Single substitutions in a minibinder against a Bacteroidota outer membrane protein

The starting design is a 67-residue minibinder that lays two strands, a helix and adjoining loops against an outer membrane protein beta-barrel domain-containing protein from an unclassified Bacteroidota. All structures and binding effects described here are computed rather than measured, and they may be mistaken.

Target sequence: MKQLITLFFILSLTQLVAQTDKVYILTSDFGYYYQHKDLADASYNVTGLRNYGEKYNALTFNFSAGKKLRNHFYYGVGICYSYDHEEINPDSDTPKVSGSYGYGTTIGFVNKNKTQQGISPLIFIQYFTDLSNRLSFATDFYMKYTFNKAKTSNIYYQPGIGVGTYLKGNENIKVTKKQYIIFGLQPMLRFNISKSVGIEFRFGLIEYTQKTKDDGEPVDRKTNGLEIGFKPENWLLGCYFKL

Starting design: GEKLKKLLIIFIITQADGKEQIFIDRSDRLLTEEEQEKMREDGEKYFEYLKKFVEEDEKLTIIEIAY

Predicted structure:
Amino acid sequence: MKQLITLFFILSLTQLVAQTDKVYILTSDFGYYYQHKDLADASYNVTGLRNYGEKYNALTFNFSAGKKLRNHFYYGVGICYSYDHEEINPDSDTPKVSGSYGYGTTIGFVNKNKTQQGISPLIFIQYFTDLSNRLSFATDFYMKYTFNKAKTSNIYYQPGIGVGTYLKGNENIKVTKKQYIIFGLQPMLRFNISKSVGIEFRFGLIEYTQKTKDDGEPVDRKTNGLEIGFKPENWLLGCYFKL
Amino acid sequence: GEKLKKLLIIFIITQADGKEQIFIDRSDRLLTEEEQEKMREDGEKYFEYLKKFVEEDEKLTIIEIAY
Repeated sequence: MKQLITLFFILSLTQLVAQTDKVYILTSDFGYYYQHKDLADASYNVTGLRNYGEKYNALTFNFSAGKKLRNHFYYGVGICYSYDHEEINPDSDTPKVSGSYGYGTTIGFVNKNKTQQGISPLIFIQYFTDLSNRLSFATDFYMKYTFNKAKTSNIYYQPGIGVGTYLKGNENIKVTKKQYIIFGLQPMLRFNISKSVGIEFRFGLIEYTQKTKDDGEPVDRKTNGLEIGFKPENWLLGCYFKL
Repeated sequence: GEKLKKLLIIFIITQADGKEQIFIDRSDRLLTEEEQEKMREDGEKYFEYLKKFVEEDEKLTIIEIAY
């Protein structure tokens, strides 16, 4: 997969450099988001206040190539790679043991790790307009098809014999593969460094997602969702080259 | 009222292959009605905690027995 993406990018650049006409645009965008929450609401008084942390990080790469269709419009193709990781684990400071003090016994807990990866070929139409000599606005209207793979590991812990000790019980590992078709809109601001090169900030998205394949539970037919996201987790920073 | 009872609260995650992960909270003495309600409230919070670990093809069940 990596080699194919690299080859596509190299071939695109080679072809565009051979032309002197500025009818093409190449774009590369990157997003990274990290969040750490201390979650203290798994409070069952038998086990004491159990602090646990939720960690989430996400990575996005976009690459695209477009051709000027007419004034104010490009059309083209692209590819998006996404990765995210979610982790829910107890806080190292906090396992409390009960059993004899009140009205309950020690109860177990769960560690969760989930990783997802997606690769999404896409097609797009881009509207663009100049706001000034240096500043422009653009928005992509795209259709993309996502191949997603998720791996979840839940490790179940039971109370041990000693105070504050736990025994590792069963581990439940699940791998699921899903496919989606996505229609979306993604606005951006561009700053022209030169006539041929600039930077762009994609500050949000509106996406309609329909699941088309699921190798997991056939009972769940949840298939559609609308996302409107203009938060930091949706931000991408990138560059564009006009050729 | 003031009926004293023991409580047993059982949480079961049924995995896709039919294996069960069982978590048990049992009072070690008779409880007042107020203590019973507090234990149930704590059990509801634990149920919400466990939901975070239930996959799409799994089931979470809660059983309460007062005696």

On the binder's strands, F11 and F23 rest against target I107, Q21 and F23 against target Y156, and Q15 against target N172. Along the helix, binder Y46 and Y49 hydrogen bond to the target backbone at G108 and V110, while F53 lies among target I88, V110 and K112. In the loop that follows, binder E55 touches target T152 and D57 forms a salt bridge with target K174. Each trial makes one substitution in the template, the best design up to that point.

Trial 1 makes Q15→F in the binder's first strand, and predicted affinity increases. The glutamine touches only target N172, whereas the phenylalanine also reaches Y156 and N170. Nearby, binder I13 now meets target Y156, and binder E20 and Q21 gain hydrogen bonds to target N170, although binder M39 leaves target Y103. The broad, flat ring probably covers this strand surface better and helps seat its neighbors. This variant becomes the template.

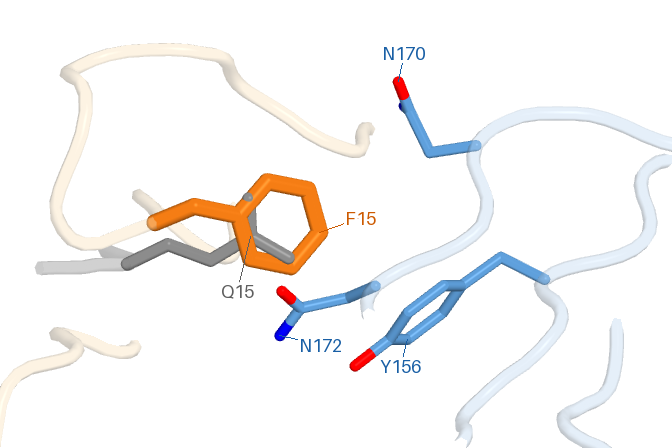
Q15→F beside target Y156, N170 and N172, with the old side chain in gray, the new one in orange and target residues in blue. In every panel, a dashed line is a polar contact in that particular model; a bond that most other predictions lack is treated as absent in the text.

Trial 2 introduces S27→G in a binder loop, leaving predicted binding essentially unchanged. The serine has no lasting contact with the target, and the glycine only grazes target T105. Binder F11 and F23 lose their contact with target I107, at no evident cost. The template keeps its serine.

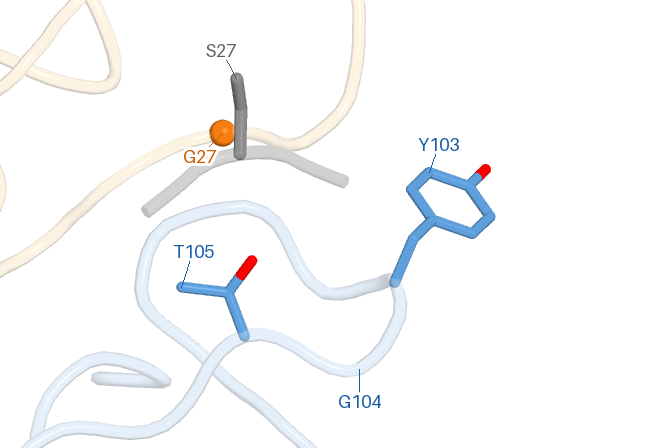
S27→G near target Y103, G104 and T105.

In trial 3, Y49→L in the binder's helix comes out behind in the prediction. Leucine still lies against target Y52, but it has no hydroxyl to make the tyrosine's hydrogen bond to the target backbone at V110. Elsewhere, binder Q21 loses its bond to the backbone of target N170, and binder K52 its salt bridge with target E54. A few new contacts, including binder F23 with target V110, do not appear to compensate, which suggests that hydrophobic contact alone is insufficient here.

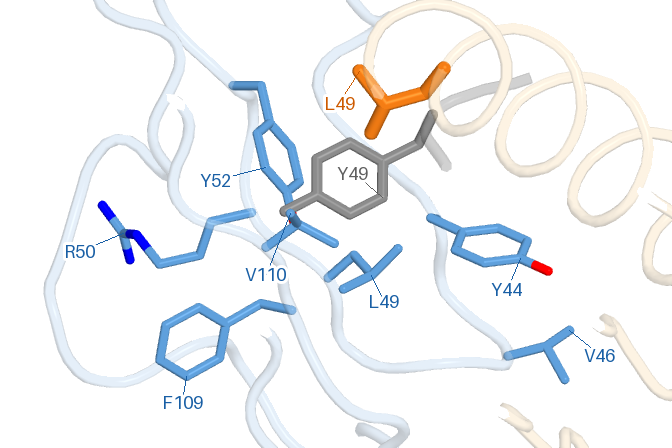
Y49→L among target Y44, V46, L49, R50, Y52, F109 and V110.

Trial 4 places Y49→E at the same position and is computed to be strongly unfavorable. The variant cannot be placed reliably on the target, so its contacts are unknown. Glutamate removes the ring that lies against target Y52 and brings a charge to a largely hydrophobic patch, where shedding water would probably be costly.

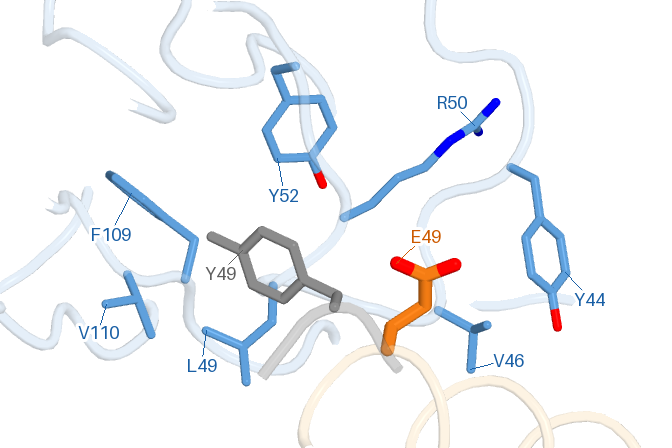
Y49→E with target Y44, V46, L49, R50, Y52, F109 and V110.

With Y49→W in trial 5, predicted binding is reduced. The larger ring keeps the contact with target Y52 and extends to the target's Y44 and L49, yet the hydrogen bond to target V110 is again absent. Binder K38 and M39 pick up target Y103, while the salt bridge from binder K52 is lost. Taken together, the replacements at position 49 suggest that the site needs tyrosine's particular combination of a ring and a well-placed hydroxyl. None is retained.

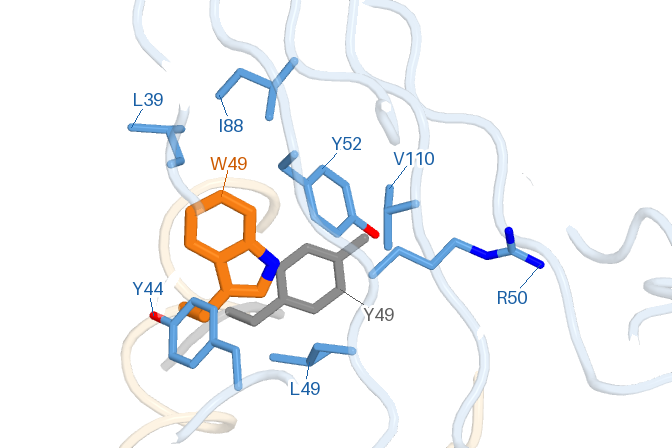
Y49→W among target L39, Y44, L49, R50, Y52, I88 and V110.

Trial 6 makes Q21→H in the binder's second strand, and the variant underperforms in silico. The glutamine rests on target Y156 and hydrogen bonds to both the side chain and the backbone of target N170. Histidine keeps the Y156 contact and the side-chain bond, and adds a bond to target Q158, but misses the backbone. The flexible amide may fit N170 in a way that a rigid ring cannot, so the template keeps Q21.

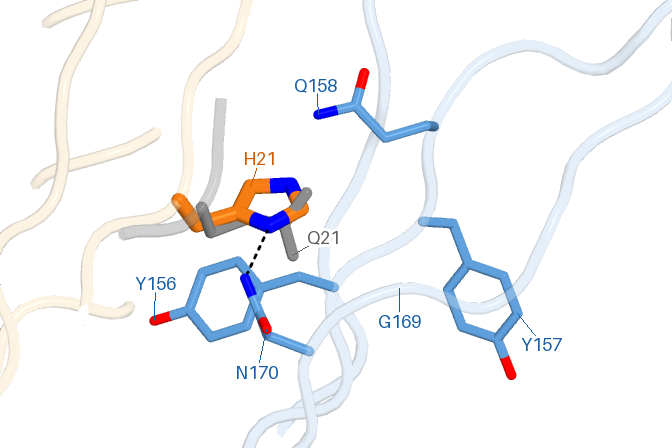
Q21→H beside target Y156, Y157, Q158, G169 and N170.

Trial 7 introduces D57→W in the loop after the binder's helix, and predicted affinity decreases sharply. The model finds no dependable binding arrangement. In the template, the aspartate pairs with target K174, and tryptophan cannot form that salt bridge. Lost charge and added bulk are both plausible causes, and this trial does not separate them.

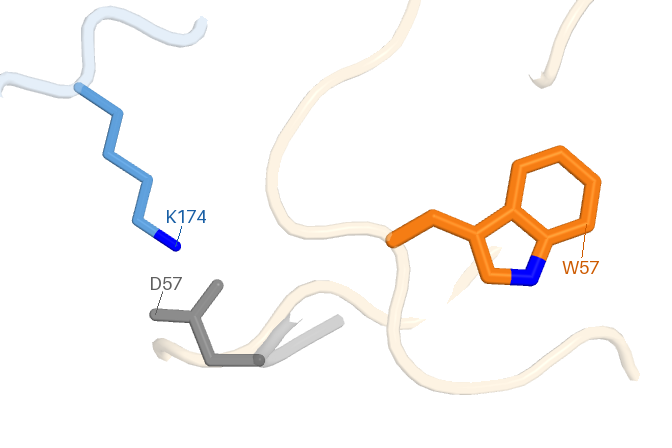
D57→W, laid onto the template's pose, beside target K174.

In trial 8, R29→Y in a binder loop makes no appreciable difference to predicted binding. The arginine only brushes target G102, whereas the tyrosine lies against target Y101 and hydrogen bonds to the backbone of G102. The contacts alone do not explain why this closer engagement brings no gain, though the target loop may be too mobile to reward it. The substitution is not carried forward.

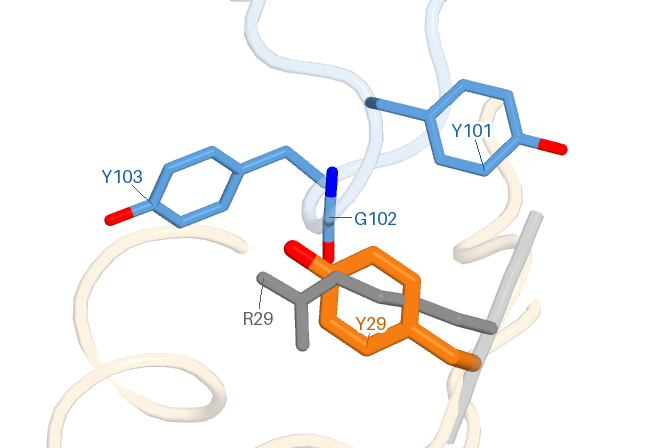
R29→Y near target Y101, G102 and Y103.

Trial 9, F53→L in the binder's helix, comes out far behind in the prediction. The template's phenylalanine sits among target I88, V110 and K112, with its backbone hydrogen bonded to target N154. With leucine, the binder's placement becomes too uncertain to describe. Since leucine is also hydrophobic, the size and flat shape of the ring are probably what this site requires, and F53 stays.

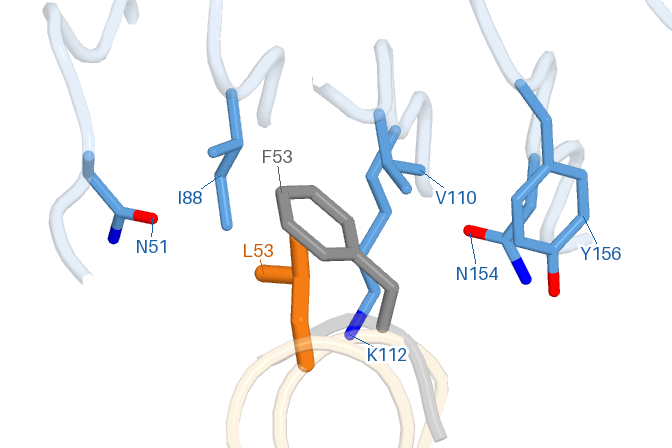
F53→L among target N51, I88, V110, K112, N154 and Y156.

Trial 10 makes K51→G in the same helix and is computed to be neutral. Neither residue holds a contact with the target. Elsewhere, binder D25 gains a hydrogen bond to the backbone of target T105 and binder M39 returns to target Y103, without evident benefit. Glycine generally destabilizes helices, but no such penalty is apparent here. The template is unaltered.

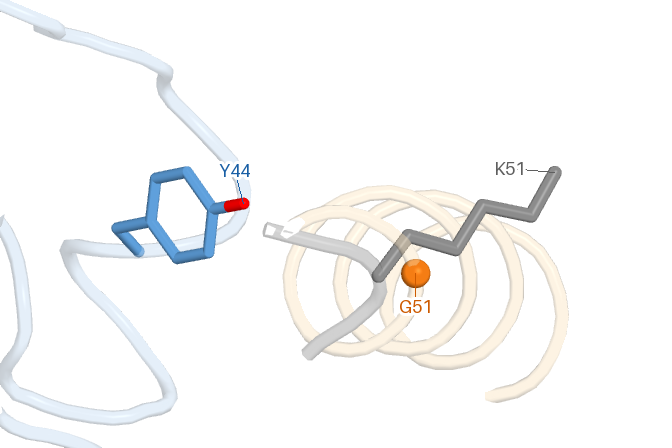
K51→G near target Y44.

After M39→H in trial 11, also in the binder's helix, predicted affinity stays about the same. The methionine has no persistent target contact in this template, and the histidine makes none either. This probably explains why a more polar side chain is tolerated. It is not adopted.

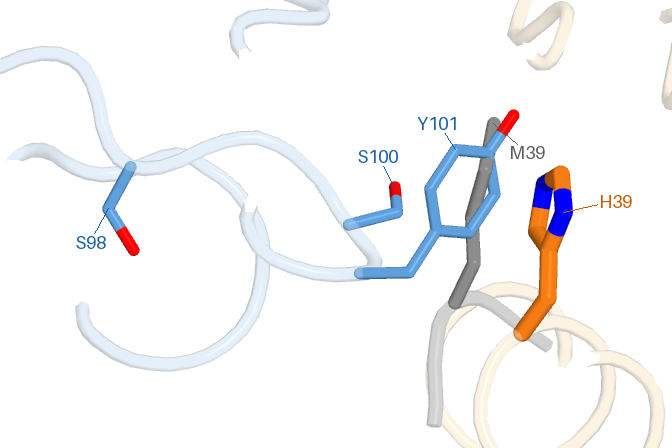
M39→H near target S98, S100 and Y101.

Trial 12 returns to the binder's loop with D57→Q, and predicted binding is greatly reduced. As with tryptophan, no trustworthy complex emerges. Glutamine is polar and much closer to aspartate in size, but it is uncharged and cannot form the salt bridge with target K174. The two results point to the negative charge as the likely requirement, although aspartate's short side chain could also help shape the loop. The template keeps D57.

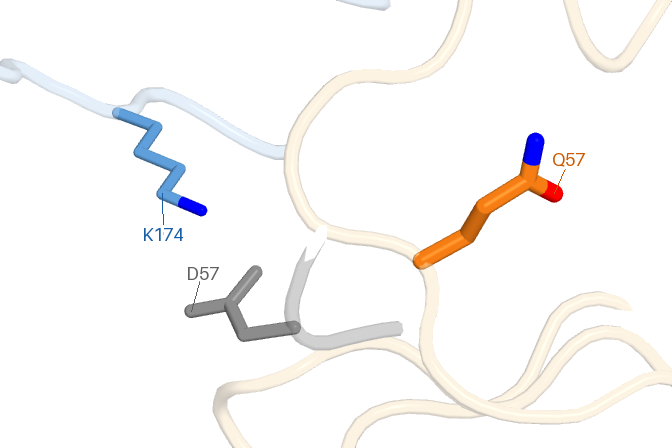
D57→Q, laid onto the template's pose, beside target K174.

In trial 13, Q21→M in the binder's second strand underperforms by a wide margin in silico. The position of the binder on the target is left unresolved. Methionine has roughly the reach of glutamine but cannot reproduce its hydrogen bonds to target N170. This fits the smaller loss with histidine, which preserves part of that bonding, and suggests that the polar tip matters more than length alone. Q21 remains.

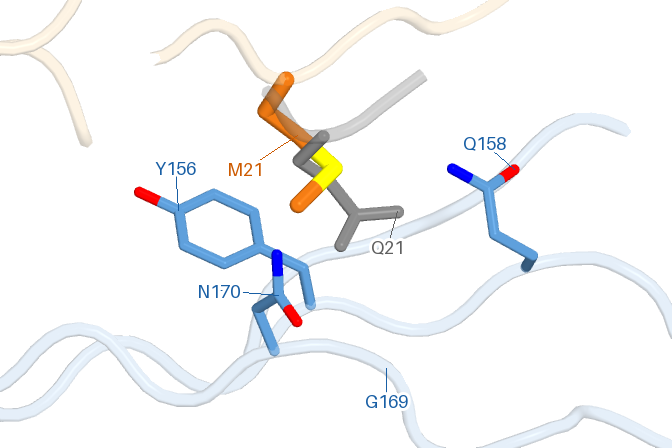
Q21→M beside target Y156, Q158, G169 and N170.

Trial 14 makes F15→T in the binder's first strand and is computed to be unfavorable. Threonine generally suits strands, but here it touches only target N172, giving up Y156 and N170. The neighboring contacts that arrived with the phenylalanine also disappear: binder I13 with target Y156, and the bonds gained by binder E20 and Q21 at target N170. This reversal supports the inference that the ring organizes the whole patch, and F15 is retained.

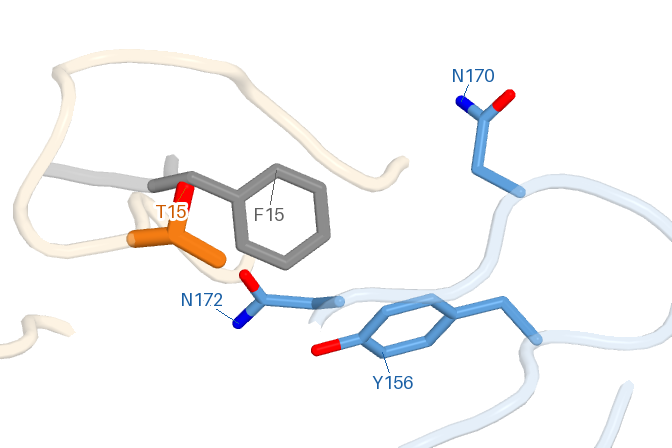
F15→T beside target Y156, N170 and N172.

Trial 15 introduces E55→W in the loop after the binder's helix, and predicted affinity increases markedly. In the template, the glutamate touches only target K174. The tryptophan lies between target strand residues T152, K174 and T176 and the target loop from D215 to P218. The binder shifts, bringing its K52 against target V219 and its F53 against target N154, while K52 gives up its bonds to target E54 and K112. The large ring probably fills a recess that glutamate leaves open, and removing a negative charge near target D215 and E217 may also help. This variant becomes the template.

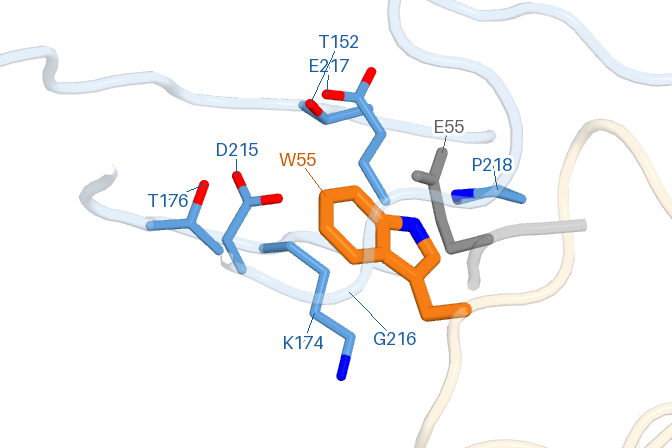
E55→W among target T152, K174, T176, D215, G216, E217 and P218.

With F53→I in the binder's helix, trial 16 falls far behind the new template in the prediction. Isoleucine keeps the contacts with target V110 and K112 and the backbone bond to target N154, but its side chain meets I88 instead of N154. The binder moves, and its strands lose the contact between I13 and target Y156, along with hydrogen bonds from E20 and Q21 to target N170. As with leucine, a smaller aliphatic side chain seems unable to hold the binder as the ring does. The template keeps F53.

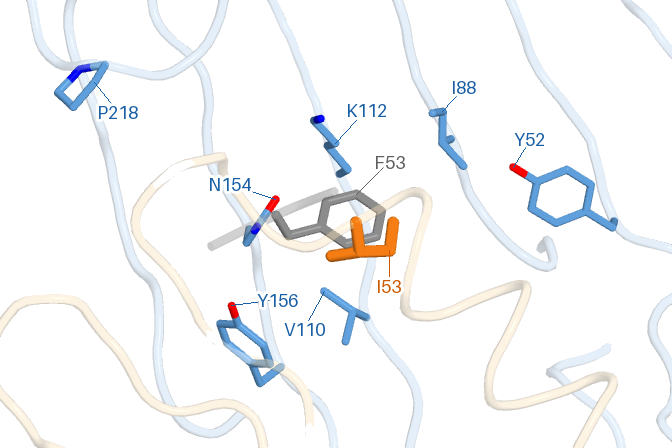
F53→I among target Y52, I88, V110, K112, N154, Y156 and P218.

Trial 17 makes A16→S in a binder loop, and predicted binding is effectively unchanged. The alanine makes only glancing contact with target K174, whereas the serine hydrogen bonds to it. Meanwhile, binder Y49 no longer rests against target Y52. The gain and loss may offset each other, or the new bond may add little at a lysine already paired with binder D57. The substitution is not kept.

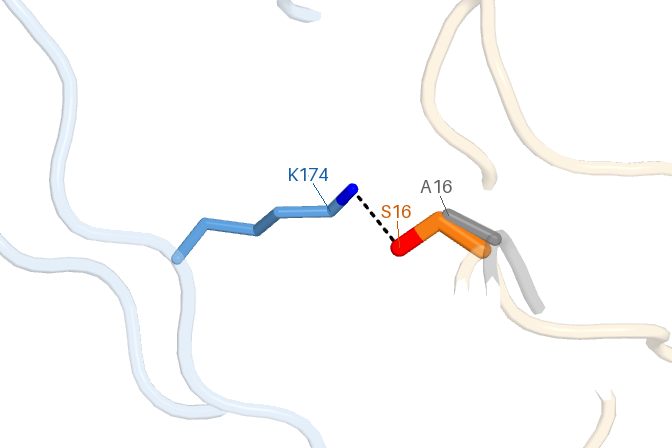
A16→S beside target K174.

The best design overall is the template from trial 15, which carries Q15→F and E55→W. It comes out far ahead of the starting design in the prediction, and its interface is modelled with confidence.

Final design: GEKLKKLLIIFIITFADGKEQIFIDRSDRLLTEEEQEKMREDGEKYFEYLKKFVWEDEKLTIIEIAY

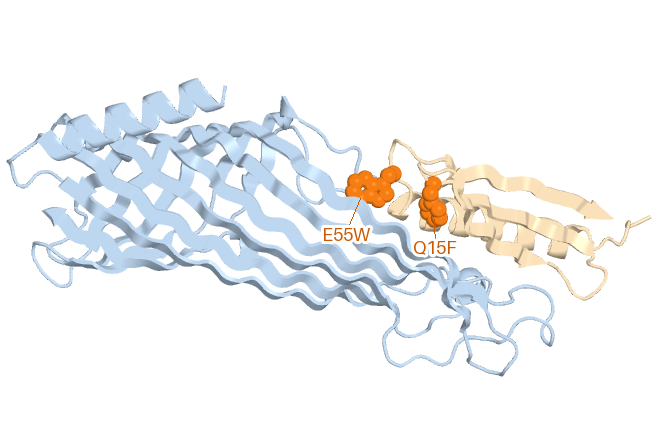
The final complex, with the target in pale blue, the binder in pale orange and the side chains that differ from the start as orange spheres.

For this target, the predictions favor aromatic side chains at several distinct sites. These are phenylalanine at binder position 15 over target Y156, N170 and N172, phenylalanine at 53 against target V110, K112 and N154, and tryptophan at 55 between the target's strands and its D215 to P218 loop. At binder position 49 they favor tyrosine, which both meets target Y52 and bonds to the backbone of V110. The preferred polar partners are glutamine at binder position 21 for target N170 and aspartate at 57 for target K174.

The predictions argue against smaller, nonaromatic residues at binder positions 15 and 53, against trading tyrosine 49 for a merely hydrophobic or a charged residue, against disturbing the hydrogen bonds at 21, and against removing the charge at 57. Binder positions 16, 27, 29, 39 and 51 each tolerate the substitution tried, and added contacts there bring no predicted gain.